# Substitutions in a minibinder against a CZB domain-containing protein

The target is a CZB domain-containing protein from Gammaproteobacteria.

Target sequence: MQDVISISAATSFLNTVKLDHAVWKNNIYKQMEERDFSTSVNTHKECRLGQWYFKGEGSNRFSHLPSFKCIDEPHSLVHSSGSEALKAGLGGDYKEMLKCIDMMESASESVIDNLDSLLEEYRQKTKQLLIKNRSYFGVVFYLFYT

Starting binder sequence: SREKREALIEELDSVEDANRRAYSLLYKIMDNDPSFEEIVDEIMELIRKQNQPLFEQFKEKLKKL

Predicted starting complex, target first:
């Protein structure tokens, strides 16, 4: 029961995960702007979101929730599409590069949607626990102080 | 703490720089070939939809630090 963290802590934690995800995409755009198309990029298991998901607090705290399980496939697609966009840019194929960027950002939207759903799932479970505990504490408080 | 606040500001600045880089890249491609306008607009809207709520959540977090 006390493995449950507060809603405020969970919100802050998941916003940090979203930020780490955004930083990874930043590197893709930075490499494109600098025309650095040949430097390899991290796989979805190696980035900060991936570390959180497979080895870190994400796996430990949320792996039982359905929305958590739904993050992996679109997250993998973000990384593969970003890598393919860089490959297309190396070849000067801007049509293909834009298609890959569109796929990367669409998959990224799915990652973010699943992170938001994860937070809402956690909030509902925590809200149910708080409502149950508040009713119990209300009875105890009344009996003890009246 | 001050250290956590400074780290968050630095990361936020990095994301804002990425937005400017992404938009600059996309506008440059579209200026060179206007037939890309539709897909560029789609990509820019996806970026905006993802980043606007993140920035708002970040502003709230900074108020509490």
């Amino acid at each position: 029961m006390q493995d449950v963290i507060s809603i405020s802590a969970a919100t802050s934690f998941l916003n940090t995960v979203k930020l780490d995800h955004a930083v990874w995409k930043n590197n893709i755009y930075k490499q494109m702007e600098e025309r650095d198309f040949s430097t390899s990029v991290n796989t979805h298991k190696e980035c900060r979101l991936g570390q959180w998901y497979f080895k870190g607090e994400g796996s430990n705290r949320f792996s039982h929730l359905p929305s958590f399980k739904c993050i992996d496939e679109p997250h993998s697609l973000v990384h593969s599409s970003g890598s393919e966009a860089l490959k297309a840019g190396l070849g000067g194929d801007y049509k293909e590069m834009l298609k890959c960027i569109d796929m990367m950002e669409s998959a990224s939207e799915s990652v973010i949607d699943n992170l938001d759903s994860l937070l809402e799932e956690y909030r509902q479970k925590t809200k149910q626990l708080l409502i149950k505990n508040r009713s119990y504490f209300g009875v105890v408080f009344y009996l003890f102080y009246t | 703490s001050r250290e956590k606040r400074e780290a968050l500001i630095e990361e936020l600045d990095s994301v804002e720089d990425a937005n400017r880089r992404a938009y600059s890249l996309l506008y440059k491609i579209m200026d060179n070939d206007p037939s890309f306008e539709e897909i560029v607009d789609e990509i820019m809207e996806l970026i905006r939809k993802q980043n606007q709520p993140l920035f708002e959540q970040f502003k709230e977090k900074l108020k509490k630090l």

Every structure and effect on binding here is a computed prediction, presumably a reasonable guess, and none has been measured.

## What does Ser14Phe do?

Predicted binding stays about the same, so the starting sequence remains the working design. Ser14, in the binder's first helix, has no stable partner, while phenylalanine reaches the target's Val23, Asn26 and Asn27. That added contact brings no evident benefit.

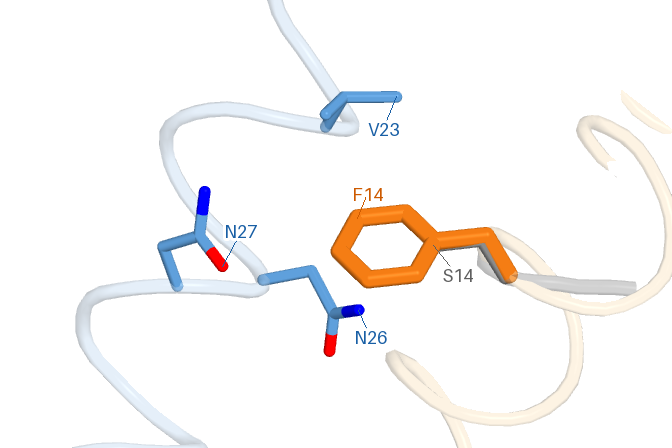
Ser14Phe by the target's Val23, Asn26 and Asn27, with the old side chain gray, the new one orange and target residues blue. Dashes in these pictures mark polar contacts in a single prediction; some don't hold up in repeat predictions, and the text doesn't count them.

## How does Leu25Phe fare?

This variant is expected to be a stronger binder and becomes the working design. Leucine, also in the first helix, touches the target's Met32; phenylalanine keeps that contact and adds Tyr29 and Met97. The broader ring probably covers this hydrophobic patch more fully.

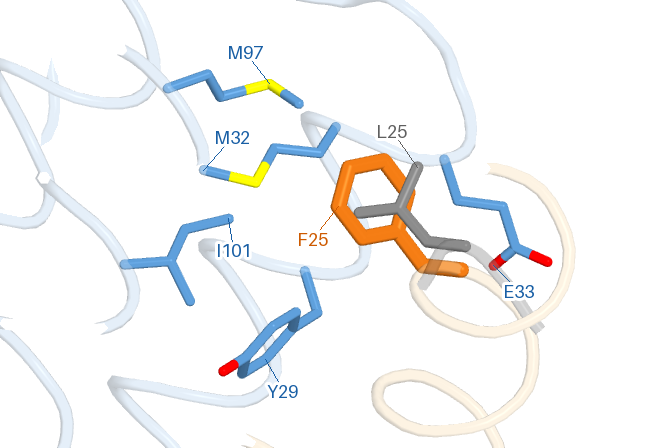
Leu25Phe with the target's Tyr29, Met32 and Met97.

## What happens with Gln50His?

We expect a weaker binder, and glutamine stays. From the second helix, Gln50 hydrogen-bonds to the target's Lys25, Ser108 and Glu105, including the backbone of Glu105. Histidine retains a bond to Glu105 but loses the rest, perhaps because its rigid ring cannot match the reach of glutamine's amide.

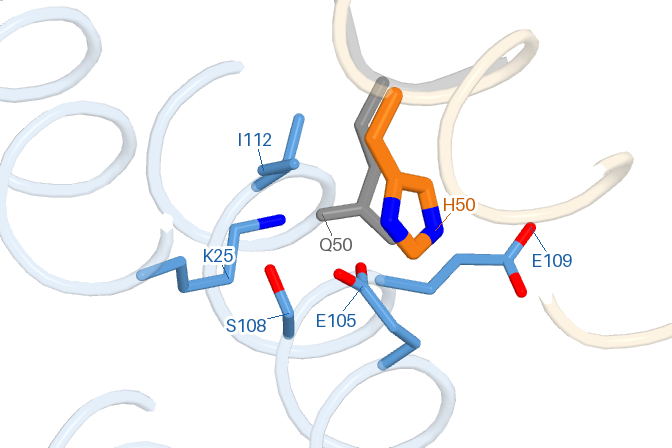
Gln50His among the target's Lys25, Glu105 and Ser108.

## Where does Ile29Lys lead?

A far weaker binder is predicted, and the substitution is dropped. Ile29, late in the first helix, rests against the target's Leu98. With lysine the complex cannot be modelled reliably, so its contacts are unknown, but a charge plausibly sits poorly on this nonpolar surface.

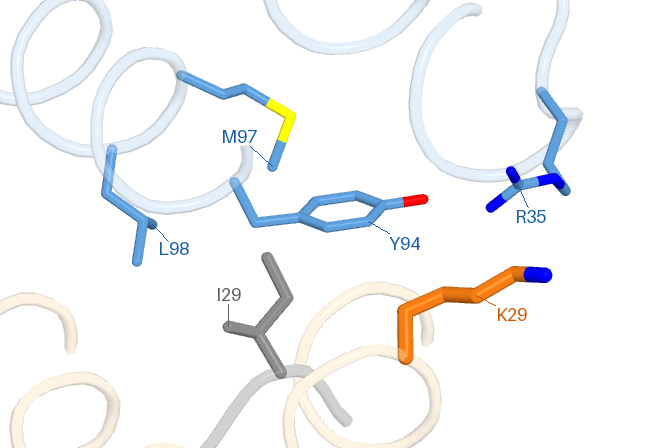
Ile29Lys, laid onto the earlier design's pose, near the target's Tyr94, Met97 and Leu98.

## What comes of Ala18His?

The expectation is a weaker binder, so alanine is retained. Ala18, midway along the first helix, lies against the target's Asn26. Histidine instead meets Tyr29 and hydrogen-bonds to Glu105. Despite the new bond, its bulk may disturb a close fit that a methyl group allows.

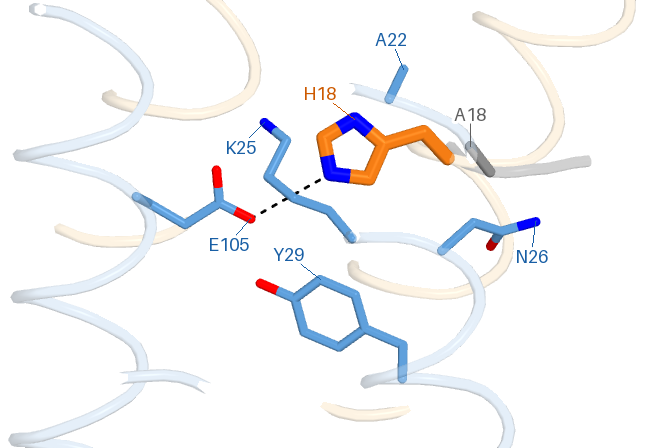
Ala18His with the target's Asn26, Tyr29 and Glu105.

## How does Gln50Glu compare?

It is expected to bind more weakly than the working design and is set aside. Glutamate forms a salt bridge with the target's Lys25 and keeps the hydrogen bond to Ser108. However, it cannot donate hydrogen bonds as glutamine does, and it puts negative charge beside the target's Glu105, which likely outweighs the bridge.

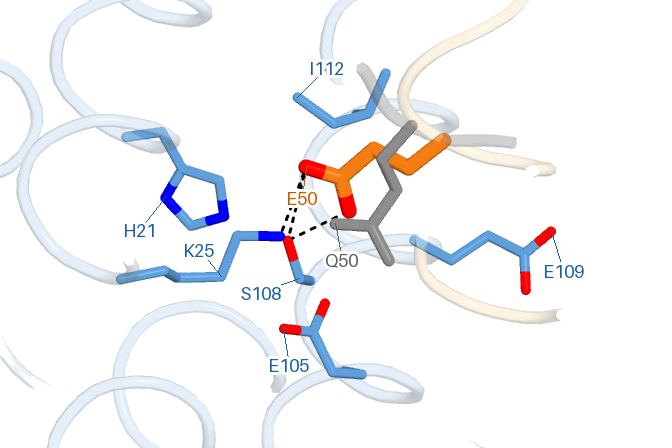
Gln50Glu among the target's Lys25, Glu105 and Ser108.

## What does Val40Pro change?

The variant is expected to be a much weaker binder, and valine stays. Val40 contacts the target's Leu98 from the second helix, whereas the proline version yields no trustworthy arrangement. Proline lacks the backbone hydrogen that holds a helix together, so the binder's own shape may suffer.

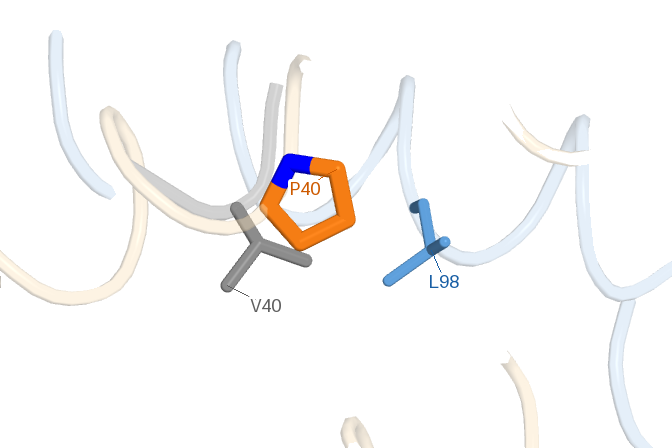
Val40Pro beside the target's Leu98.

## What is the effect of Ile29Tyr?

Weaker binding is predicted, so the working design keeps isoleucine. The new ring touches the target's Tyr94 and Met97 but gives up isoleucine's contact with Leu98. Together with the lysine trial, this suggests that the position prefers a compact, nonpolar side chain.

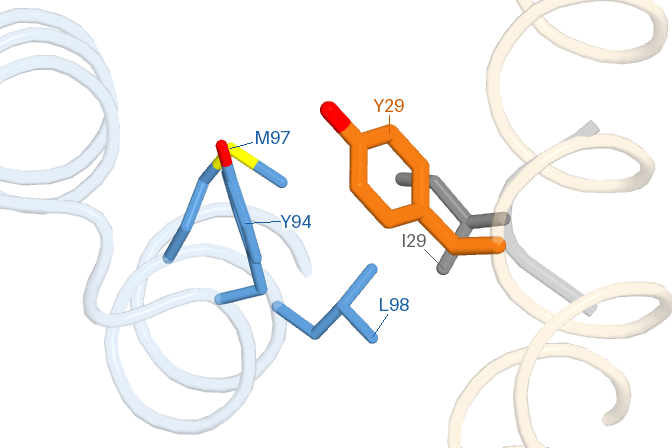
Ile29Tyr with the target's Tyr94, Met97 and Leu98.

## Where does Leu54Asn land?

Expected binding is essentially level, and leucine remains. Both side chains touch the target's Lys18 from the second helix, and asparagine adds a hydrogen bond to it. Other contacts shift too, including the loss of binder Phe58's contact with target Leu19, so gains and losses may cancel.

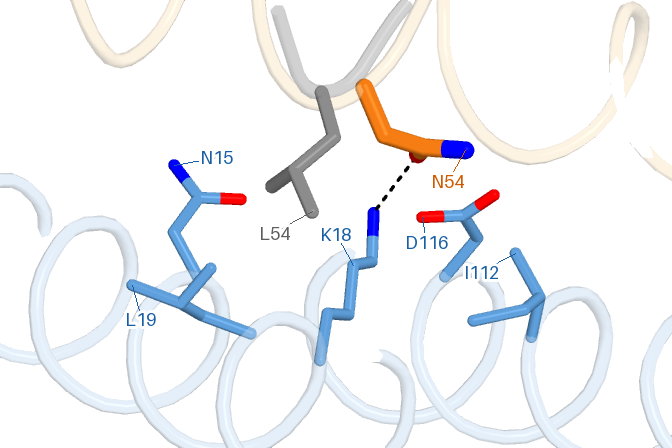
Leu54Asn near the target's Lys18 and Leu19.

## What do Ser14Phe, Ala22Met and Ser24Arg do together?

The combination is expected to be a stronger binder, and all three first-helix substitutions enter the working design. Phe14 again meets the target's Val23, Asn26 and Asn27, where serine only grazes Leu19 and Val23. Met22 keeps alanine's contact with target Tyr29 and extends to Met32 and Ile101. Arg24 finds no lasting partner, where serine brushes target Glu33.

Elsewhere, binder Glu11 gains a salt bridge to target Arg48. Extra hydrophobic contact from methionine is a plausible explanation, particularly as Ser14Phe alone made little difference earlier, but this trial cannot assign credit.

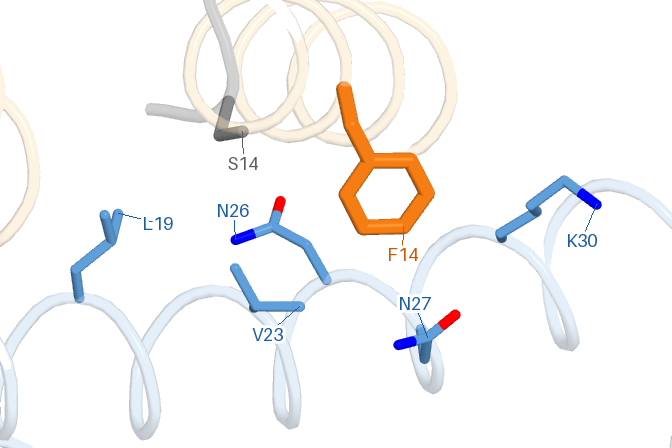
Ser14Phe with the target's Val23, Asn26, Asn27 and Lys30.

## What does Gln50Glu do in this background?

Here it is predicted to give a far weaker binder, so glutamine stays. Glutamate again trades hydrogen bonds to the target's Glu105 for likely repulsion, while bridging to Lys25. These similar contacts do not explain why the penalty is larger this time.

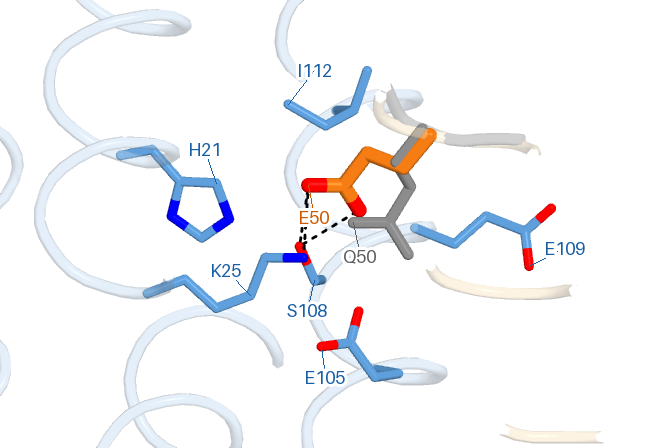
Gln50Glu with the target's Lys25, Glu105 and Ser108.

## How does Ile43Thr turn out?

A stronger binder is expected, and threonine joins the working design. Ile43, in the second helix, presses against the target's Leu98, Ile101 and Asp102; threonine only skims Leu98 and Ile101. Meanwhile, binder Leu26 takes over contact with Leu98 from binder Ile29, and binder Phe25 reaches target Arg35. A smaller side chain may let the helices settle differently, though the contacts offer no clear explanation.

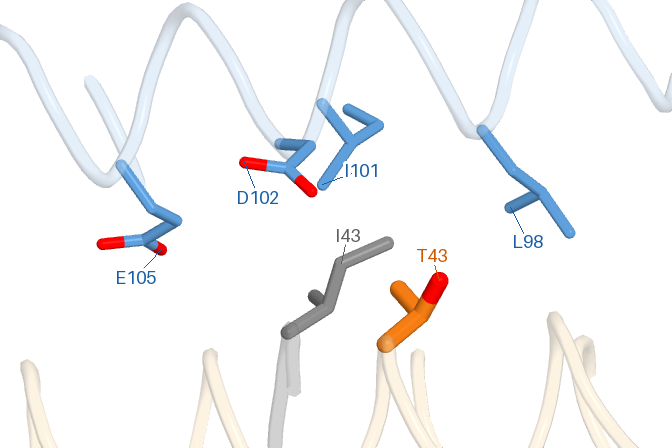
Ile43Thr facing the target's Leu98, Ile101 and Asp102.

## What follows from Glu11Asp?

Predicted binding hardly moves, and glutamate is kept. Both residues touch the target's Leu19 and Val23 from the first helix. The shorter aspartate loses the salt bridge to Arg48 but also escapes the like charge of Asp20, effects that may offset each other.

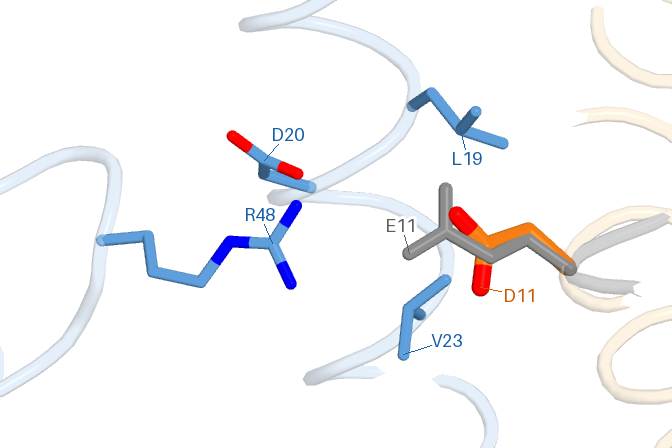
Glu11Asp with the target's Leu19, Asp20, Val23 and Arg48.

## What results from Arg21His?

This design is expected to be a far weaker binder and goes no further. Arg21, in the first helix, lies along the target's Lys30 and forms salt bridges with Glu33 and Glu34. No dependable complex emerges with histidine, which is shorter, mostly uncharged and probably unable to replace those bridges.

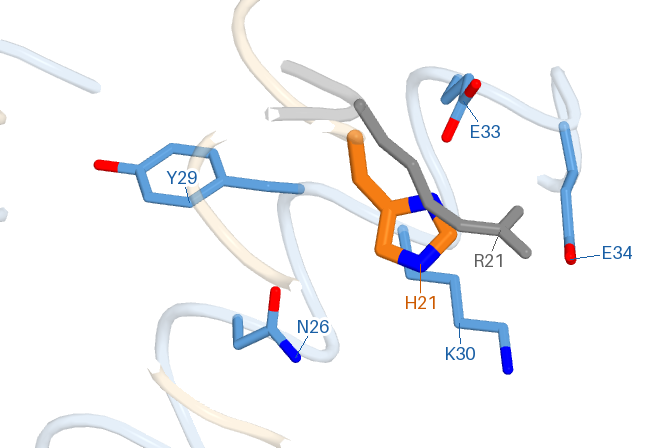
Arg21His near the target's Lys30, Glu33 and Glu34.

## How do Val15Leu, Leu46Glu and Leu54Asp fare together?

Much weaker binding is predicted, and none is adopted. In the working design, first-helix Val15 nestles against the target's Ala22, Val23 and Asn26. On the second helix, Leu46 touches target Asp102 and Glu105, and Leu54 touches Ile112.

The variant's placement is too uncertain to show new contacts. Leu15 might crowd its neighbors, Glu46 might repel the target's acids, and Asp54 might suit Ile112 poorly, but no single culprit can be identified.

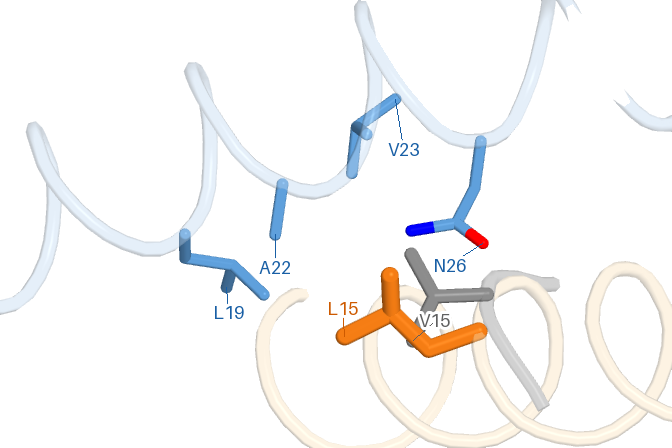
Val15Leu, laid onto the earlier design's pose, by the target's Ala22, Val23 and Asn26.

## What about Phe25Tyr?

Binding is expected to be much the same, and phenylalanine stays. Tyrosine preserves contacts with the target's Met32, Glu33, Arg35 and Met97, though not Phe37. The aromatic ring seems to do the work, with no evident gain from the hydroxyl.

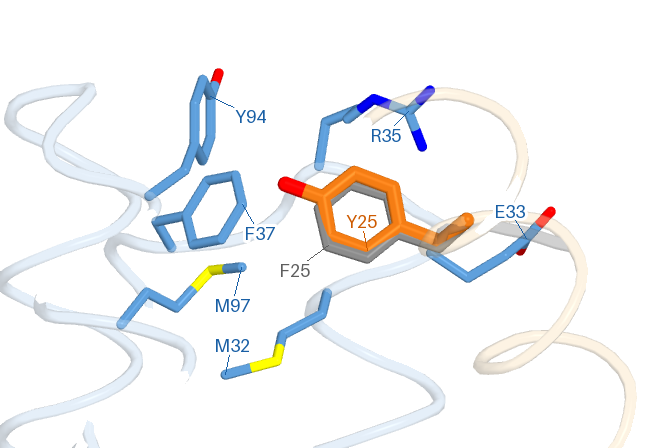
Phe25Tyr with the target's Met32, Glu33, Arg35, Phe37 and Met97.

## What this target wants from a binder

The best design carries Ser14Phe, Ala22Met, Ser24Arg, Leu25Phe and Ile43Thr, and is expected to be a far stronger binder than the starting sequence.

Final binder sequence: SREKREALIEELDFVEDANRRMYRFLYKIMDNDPSFEEIVDETMELIRKQNQPLFEQFKEKLKKL

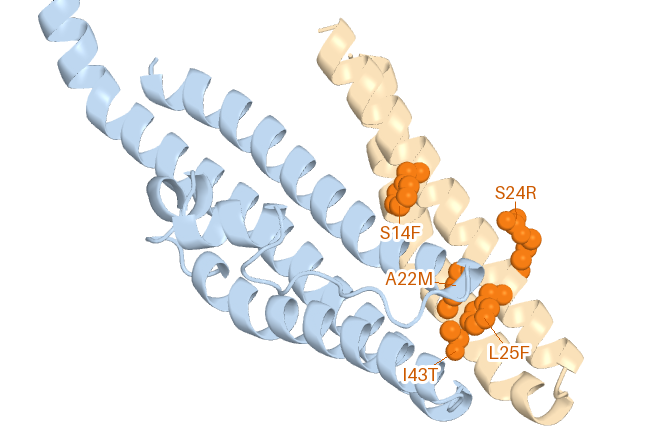
The final complex, with the target pale blue, the binder pale orange and side chains that differ from the start as orange spheres.

The predictions favor nonpolar cover for the target's Tyr29, Met32, Tyr94, Met97 and Leu98. That means an aromatic ring at binder position 25 and a compact hydrophobe at 29, supported in the final model by Met22, Leu26, Phe36 and Ile39. Binder Phe14, Val15 and Phe58 cover the stretch around target Leu19, Ala22 and Val23. Smaller side chains are preferred at binder positions 18 and 43, where alanine beats histidine and threonine beats isoleucine.

Among polar residues, the predictions favor arginine at binder position 21, opposite target Glu33 and Glu34, and neutral glutamine at 50, beside target Glu105. In the final model, neighboring binder Asn51 supplies the hydrogen bonds to target Lys25, Asn26 and Glu105. Binder positions 11 and 54 tolerate aspartate and asparagine, respectively.

The predictions argue against lysine or tyrosine at binder position 29, histidine at 18, 21 or 50, negative charge at 50, and proline within the helix at 40.